The starting design is a 92-residue helical minibinder set against a protein from the Terrabacteria group that contains a ribosomal protein L7Ae/L30e/S12e/Gadd45 domain.

Target sequence: MNRNKVLGDLGLARRANKLILGEIAAWELMKKGKAILAFLASDAGKNTSKRLVDKSTTYQVRLIRDFTAVELEQAVGLANIKVIALADAQFAQLLIQAIDE

Starting binder sequence: SIEENISPAVLSMMQRVVDAAEAAGDGDFTKAALAEIDQILADEDDEDSEKLFRVVDEIMDEVIDENGDDDDNILEIVIERLIELYRRLAAQ

A model of the two together, with the target as the first chain:
């Protein structure tokens, strides 16, 4: 995984308005079959983590848990971000390429 | 049922969400309500926040089932139903 490239690409996706931010908005995207990729802060609370792992498993969404809340927040330039989802195929592919490096 | 998850603590959390939506005024009340729910779920990672999560999850499933996958207003409808549920329960 190229960690700095993943965080940089999240920043690009944020500026392009392609990130779905927050747990509830991510649930909608997953339930509708539109979520390609999701991020869950590695230091999220136990129940928050269980909820997101269960949802991502149920709806077959790839879940990335390698970044802390602070790392995600700094990458996207927003506070209190624990969950990020993507439906955009081009940004999801860009992120997946950096994740799989 | 949804109402089985609504203890006094959950009702108080729902009041916070409704208050956030009302404070938005003519602004985006859905966004304000969602931000408050996300904050509650993140900060109060306990049994009562799990009950709030289940209430929202069930409402969302119902709304998606009734409106289909292509409706862009799902989150707005979810928030409206949560507000209506709170007002009904608060009125006794």
């Amino acid at each position: 995984m190229n960690r700095n490239k993943v965080l940089g690409d999240l920043g690009l996706a944020r500026r392009a308005n392609k990130l779905i931010l927050g747990e509830i908005a991510a649930w909608e995207l997953m339930k509708k079959g539109k979520a390609i990729l999701a991020f869950l802060a590695s230091d999220a609370g136990k129940n928050t983590s269980k909820r997101l792992v269960d949802k991502s498993t149920t709806y077959q969404v790839r879940l990335i848990r390698d970044f802390t809340a602070v790392e995600l927040e700094q990458a996207v330039g927003l506070a209190n971000i624990k969950v990020i989802a993507l439906a955009d195929a081009q940004f999801a592919q860009l992120l997946i390429q950096a994740i799989d490096e | 049922s949804i109402e089985e998850n609504i203890s006094p603590a959950v009702l108080s959390m729902m009041q916070r969400v409704v208050d956030a939506a009302e404070a938005a005024g003519d602004g985006d009340f859905t966004k304000a309500a969602l931000a408050e729910i996300d904050q509650i779920l993140a900060d109060e990672d306990d049994e009562d926040s799990e009950k709030l999560f289940r209430v929202v999850d069930e409402i969302m499933d119902e709304v998606i089932d009734e409106n289909g996958d292509d409706d862009d207003n799902i989150l707005e409808i979810v928030i409206e139903r949560l507000i209506e549920l709170y007002r009904r329960l608060a009125a006794q």

Binder helices 2, 3 and 4 meet the target helix bearing Ile24, Trp27, Glu28 and Lys31. The loop between binder helices 2 and 3 reaches a second target patch, running from Gly45 to Arg51. All structures here are predicted, and changes in binding are judged by a model's score for the interface, with no laboratory measurement. Each candidate adds one binder mutation to the working design, the best so far, and is compared with it.

## Position 57

What does Asp57Leu do in helix 3? The score is about the same, so Asp57 stays. Aspartate forms salt bridges with target Lys31 and Lys55, whereas leucine rests against target Trp27, which loses touch with binder Val56 and Met60. The new nonpolar contact may roughly offset what is given up.

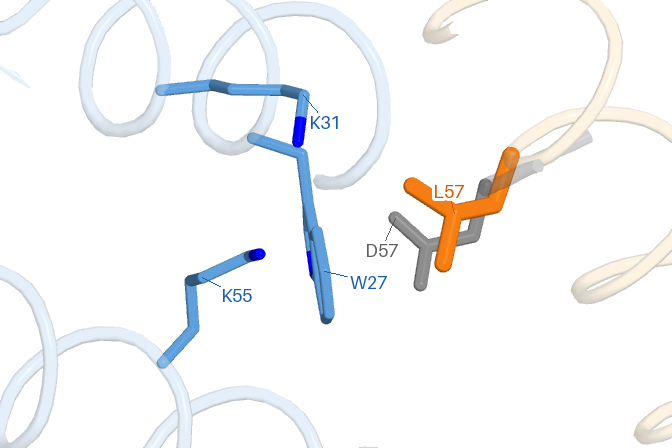
Asp57Leu is shown with the old side chain in gray, the new one in orange, and target Trp27, Lys31 and Lys55 in blue. Dashes in these pictures mark polar contacts in a single prediction; some don't hold up in repeat predictions, and the text doesn't count them.

## Position 37

How does Ile37Glu fare in helix 2? It is predicted to impair binding and is dropped. Isoleucine lies against target Ile24, while glutamate only grazes it. A charged carboxylate is probably a poor partner for this hydrocarbon side chain.

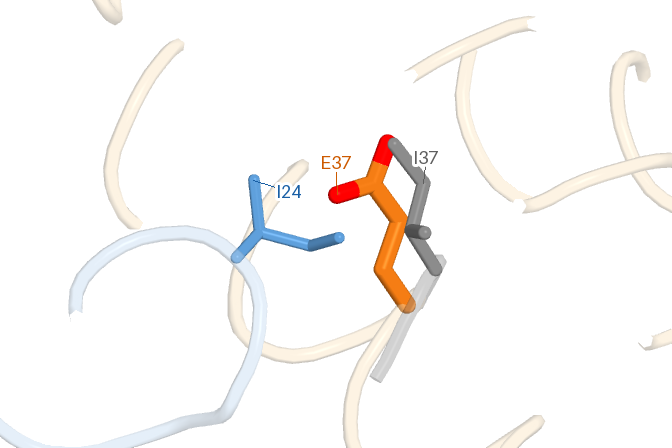
Ile37Glu is shown with target Ile24.

## Position 71

Does Asp71Glu, in the loop after helix 3, make a difference? The calculation has no real preference, and Asp71 remains. Both residues hydrogen-bond to target Lys32 through their own backbone, which may be why side-chain length matters little. Binder Asp45 also gains a hydrogen bond to target Asn47, with no evident benefit.

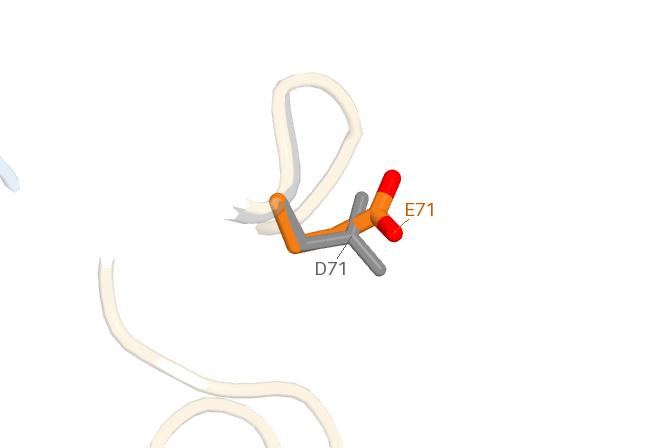
Asp71Glu is shown with no target residue near enough to draw.

## Position 34

What follows from Leu34Glu in helix 2? Predicted binding is essentially unchanged, and Leu34 is kept. Leucine touches target Ile24, but glutamate finds no lasting partner, and binder Val56 also slips off Ile24. The contact from position 34 appears more dispensable than the one from position 37.

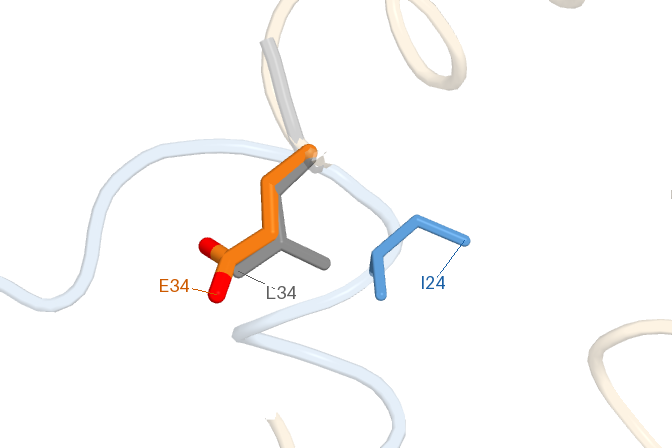
Leu34Glu is shown with target Ile24.

## Position 38

How does Asp38Glu in helix 2 compare? It is about level by the score and is not adopted. Either acid sits against target Gly22 and hydrogen-bonds to the backbone of Glu23 and Ile24, where the start of a helix offers free amide groups. Glutamate also leans on Ile24.

Changes elsewhere may cancel: among them, binder Asp70 gains a salt bridge with target Lys34, while binder Leu41 loses its backbone hydrogen bond to target Thr48.

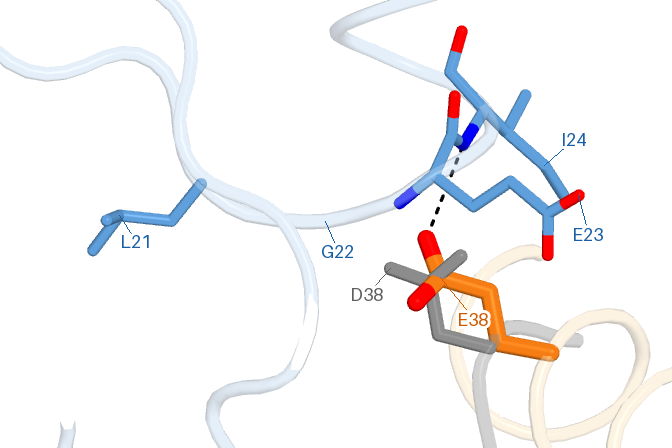
Asp38Glu is shown with target Leu21, Gly22, Glu23 and Ile24.

## Position 50

What is the effect of Glu50Asp in helix 3? It is predicted to improve binding, and this candidate becomes the working design. Glutamate lies along target Asn47 and Arg51 and forms a salt bridge with the arginine. Aspartate keeps only the salt bridge.

Elsewhere, binder Ala42 meets target Lys82, Asp45 gains a hydrogen bond to target Thr48, and Asp70 pairs with target Lys34, although Val56 leaves target Trp27. The shorter acid may let the binder settle more closely while preserving the charge pair.

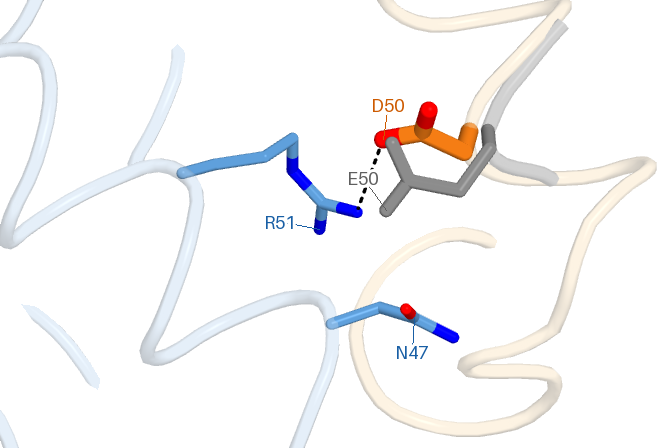
Glu50Asp is shown with target Asn47 and Arg51.

## Position 70

With Asp50 in place, how does Asp70Glu do in the loop after helix 3? It is inferior by the score, so Asp70 stays. Aspartate's salt bridge with target Lys34 disappears, and glutamate makes no consistent contact. Binder Ala42 also leaves target Lys82. Charge alone seems insufficient, perhaps because the longer side chain positions it less well.

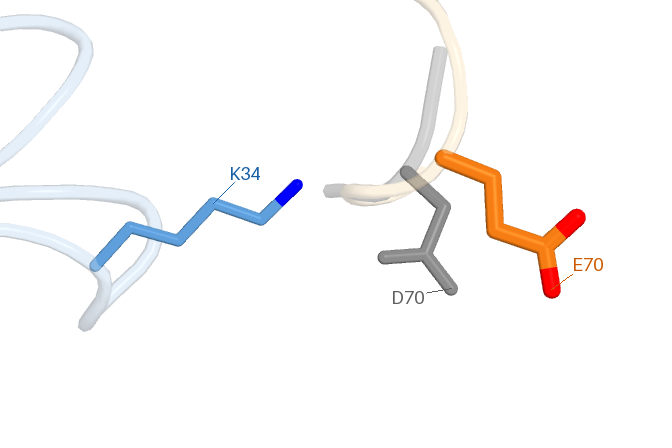
Asp70Glu is shown with target Lys34.

## Position 39

What happens with Gln39Met in helix 2? The calculation disfavors it, and Gln39 is retained. Glutamine just brushes Asn80 in a target loop, while methionine has no regular partner. A polar amide may suit this edge better, but so faint a contact does not fully explain the result.

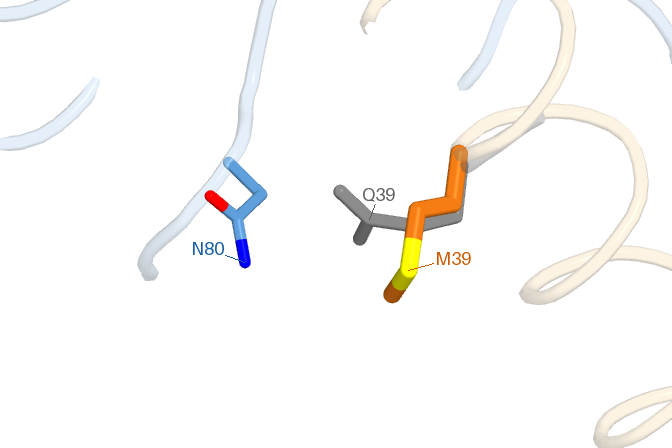
Gln39Met is shown with target Asn80.

## Position 53

How does Phe53Ile in helix 3 affect the design? Predicted binding holds about steady, and Phe53 stays. The ring contacts target Trp27, Arg51 and Lys55. Isoleucine keeps the first two and trades Lys55 for Glu23 and Ile24, suggesting that the nonpolar side chain here need not be aromatic.

Binder Leu41 gains contact with target Glu23. Binder Asp38, Leu41 and Ala42 lose their respective links to target Ile24, Thr48 and Lys82 at no apparent net cost.

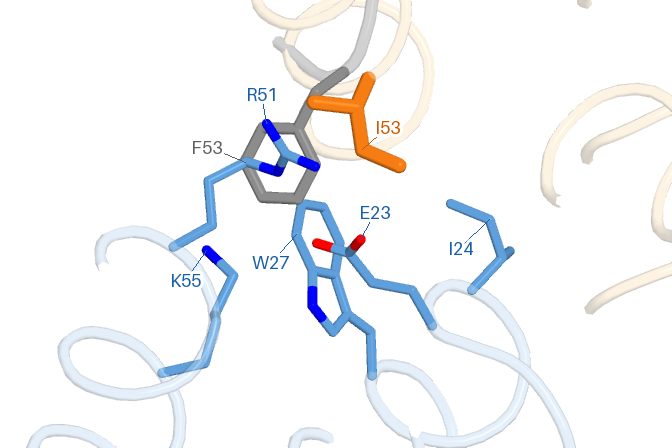
Phe53Ile is shown with target Glu23, Ile24, Trp27, Arg51 and Lys55.

## Position 41

What does the calculation make of Leu41Phe in helix 2? It is disfavored, and Leu41 remains. Leucine's backbone hydrogen-bonds to target Thr48, whereas phenylalanine loses that bond and rests on target Ile24. Binder Asp38 loses its bond to the Ile24 backbone, and Ala42 leaves target Lys82.

Phe53Ile has the same losses without a penalty, so they are an incomplete explanation. The rigid ring may simply fit this space less well.

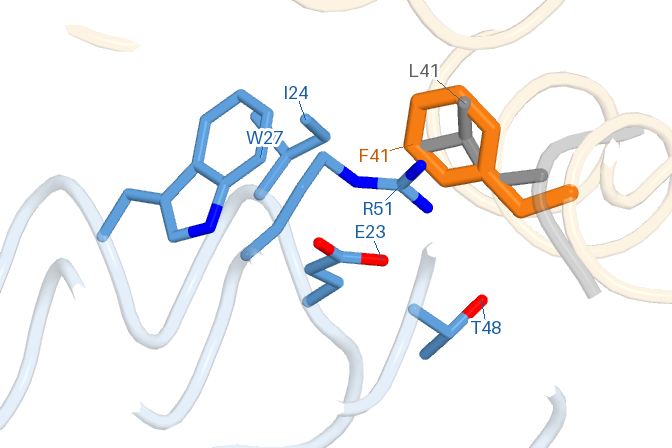
Leu41Phe is shown with target Glu23, Ile24, Trp27, Thr48 and Arg51.

## Position 46

What comes of Asp46Arg in the loop after helix 2? It is predicted to impair binding severely and is discarded. Aspartate only skims target Asn47, and arginine holds no contact. Next door, binder Asp45 loses its contact with target Gly45 and its hydrogen bond to the target's Lys46 backbone, amid other shifts.

The direct contacts hardly account for so large an effect. One possibility is that reversing the charge disturbs an acidic loop facing a patch that carries target Lys46 and Arg51.

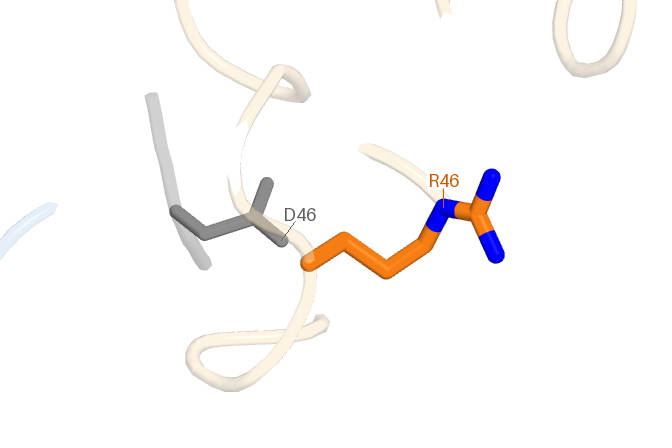
Asp46Arg is shown with the old binder laid onto the new pose and no target residue near enough to draw.

## Position 38 again

How does Asp38Glu fare now that the binder carries Asp50? This time it is inferior by the score, and Asp38 stays. Glutamate preserves the contact with target Gly22 and the bonds to the backbone of Glu23 and Ile24, but brings its charge close to that of Glu23. Binder Ala42 leaves target Lys82 and Asp45 loses a backbone bond to target Asn47, while Asp69 gains one to target Lys34.

The earlier, neutral candidate lacks this close approach of like charges. The cost of the longer acid may therefore depend on how the binder sits.

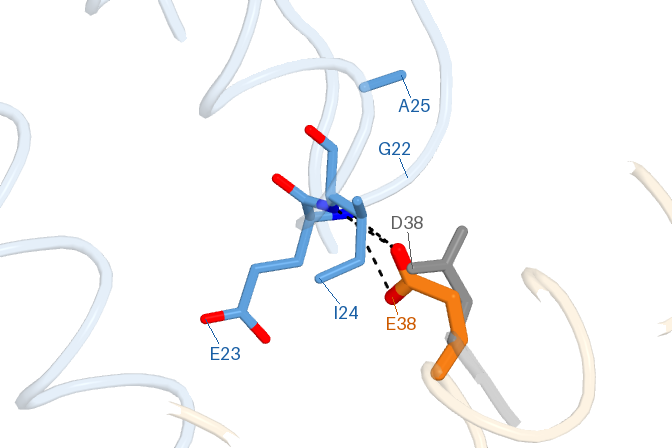
Asp38Glu is shown with target Gly22, Glu23, Ile24 and Ala25.

## Position 70 again

What about Asp70Gln in the loop after helix 3? It is predicted to impair binding and is set aside. The neutral amide cannot form aspartate's salt bridge with target Lys34, and makes only glancing contact with Lys32 and Lys34. Binder Val56 regains target Trp27, while Ala42 leaves Lys82. Together with Asp70Glu, this suggests a preference for a short acid.

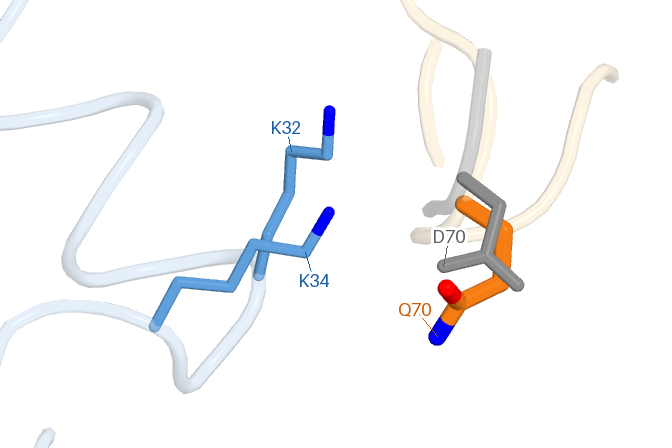
Asp70Gln is shown with target Lys32 and Lys34.

## Position 53 again

Does Phe53Trp in helix 3 change the picture? The score scarcely moves, and Phe53 is kept. Tryptophan maintains contact with target Trp27 and Arg51 but not Lys55. All three side chains tried here cover Trp27 and Arg51, which may be what counts.

Among other shifts, binder Asp45 loses its links to target Gly45 and Lys46. Those losses alone are thus unlikely to explain the Asp46Arg result.

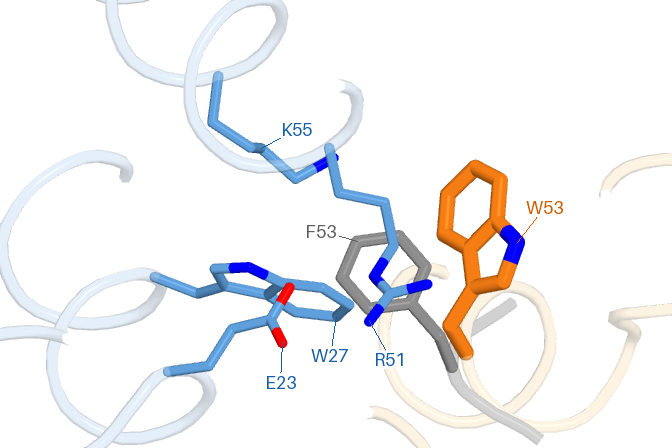
Phe53Trp is shown with target Glu23, Trp27, Arg51 and Lys55.

## Position 34 again

Where does Leu34Tyr in helix 2 leave the design? It is disfavored by the calculation, so Leu34 stays. Tyrosine still touches target Ile24, but binder Asp38, one turn away, loses its contact with target Gly22 and its bonds to the backbone of Glu23 and Ile24. Since glutamate at position 34 is tolerated, the likely problem is a bulky ring dislodging this neighbor.

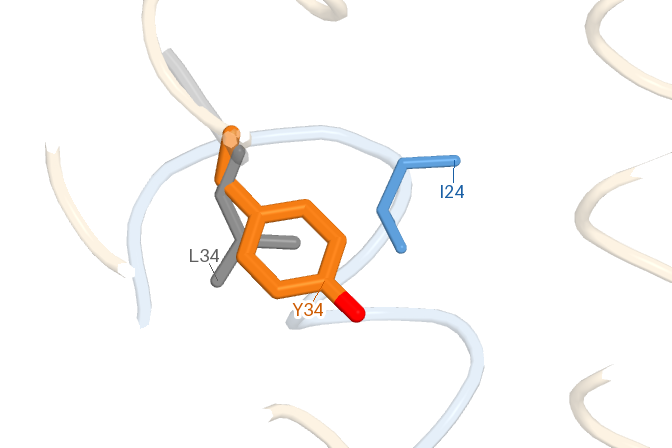
Leu34Tyr is shown with target Ile24.

## Position 60

What does Met60Ile do in helix 3? Predicted binding is much the same, and Met60 remains. Methionine lies against target Glu28 and Lys31, while the shorter, branched isoleucine reaches only Lys31. The contact with Glu28 seems to contribute little.

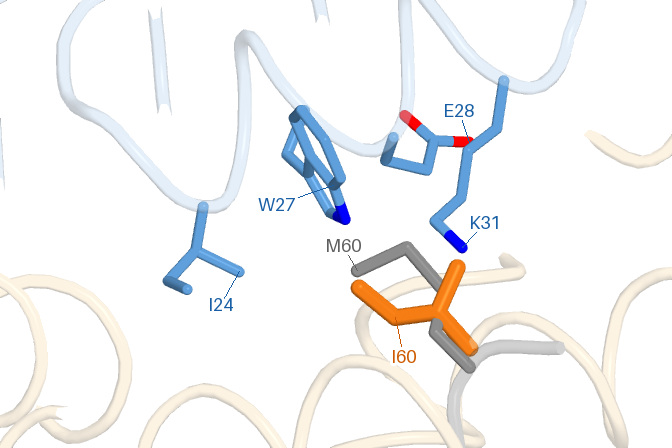
Met60Ile is shown with target Ile24, Trp27, Glu28 and Lys31.

## Position 64

How does Ile64Arg in helix 3 compare? It is superior by the score and becomes the working design. Isoleucine simply rests against target Lys31. Arginine keeps that contact and adds a hydrogen bond to the lysine's backbone, which may outweigh the closeness of their positive charges.

Binder Asp57 also gains a hydrogen bond to target Trp27 while losing its salt bridge with Lys55, and Asp71 loses its backbone bond to target Lys32.

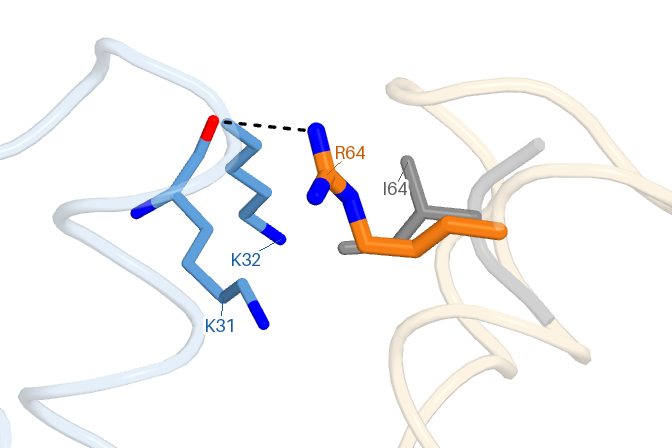
Ile64Arg is shown with target Lys31 and Lys32.

## What this target wants

The best design overall carries Glu50Asp and Ile64Arg. It is far superior to the starting design by the score, and its interface is predicted with confidence.

Final binder sequence: SIEENISPAVLSMMQRVVDAAEAAGDGDFTKAALAEIDQILADEDDEDSDKLFRVVDEIMDEVRDENGDDDDNILEIVIERLIELYRRLAAQ

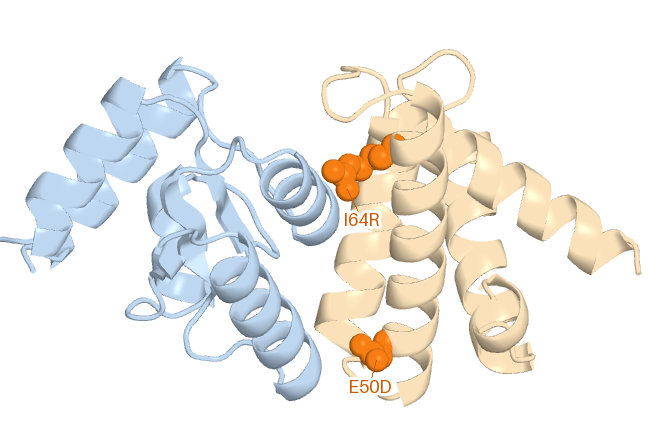
The final complex is shown with the target in pale blue, the binder in pale orange, and the changed side chains, Asp50 and Arg64, as orange spheres.

The predictions favor nonpolar cover for target Ile24 and Trp27. Binder Ile37 is best left hydrophobic, and leucine is preferred to the aromatics tried at positions 34 and 41. Position 53 accepts phenylalanine, isoleucine or tryptophan, and position 60 accepts methionine or isoleucine.

Around that center, they favor precisely placed polar groups. Binder Asp38 and Asp45 grip the target backbone at Glu23 to Ile24 and Lys46 to Thr48, respectively, though Asp45 is never varied. Asp50 pairs with target Arg51, and Gln39 hydrogen-bonds to target Asn80 in the final model. Target Lys31 takes salt bridges from binder Asp57 and Asp61, and a hydrogen bond to its backbone from Arg64. Aspartate is also preferred at position 70, although its salt bridge with target Lys34 is not among the final contacts.

The calculations argue against longer acids at binder positions 38, 50 and 70, an acid at 37, methionine at 39 and, most strongly, arginine in place of Asp46.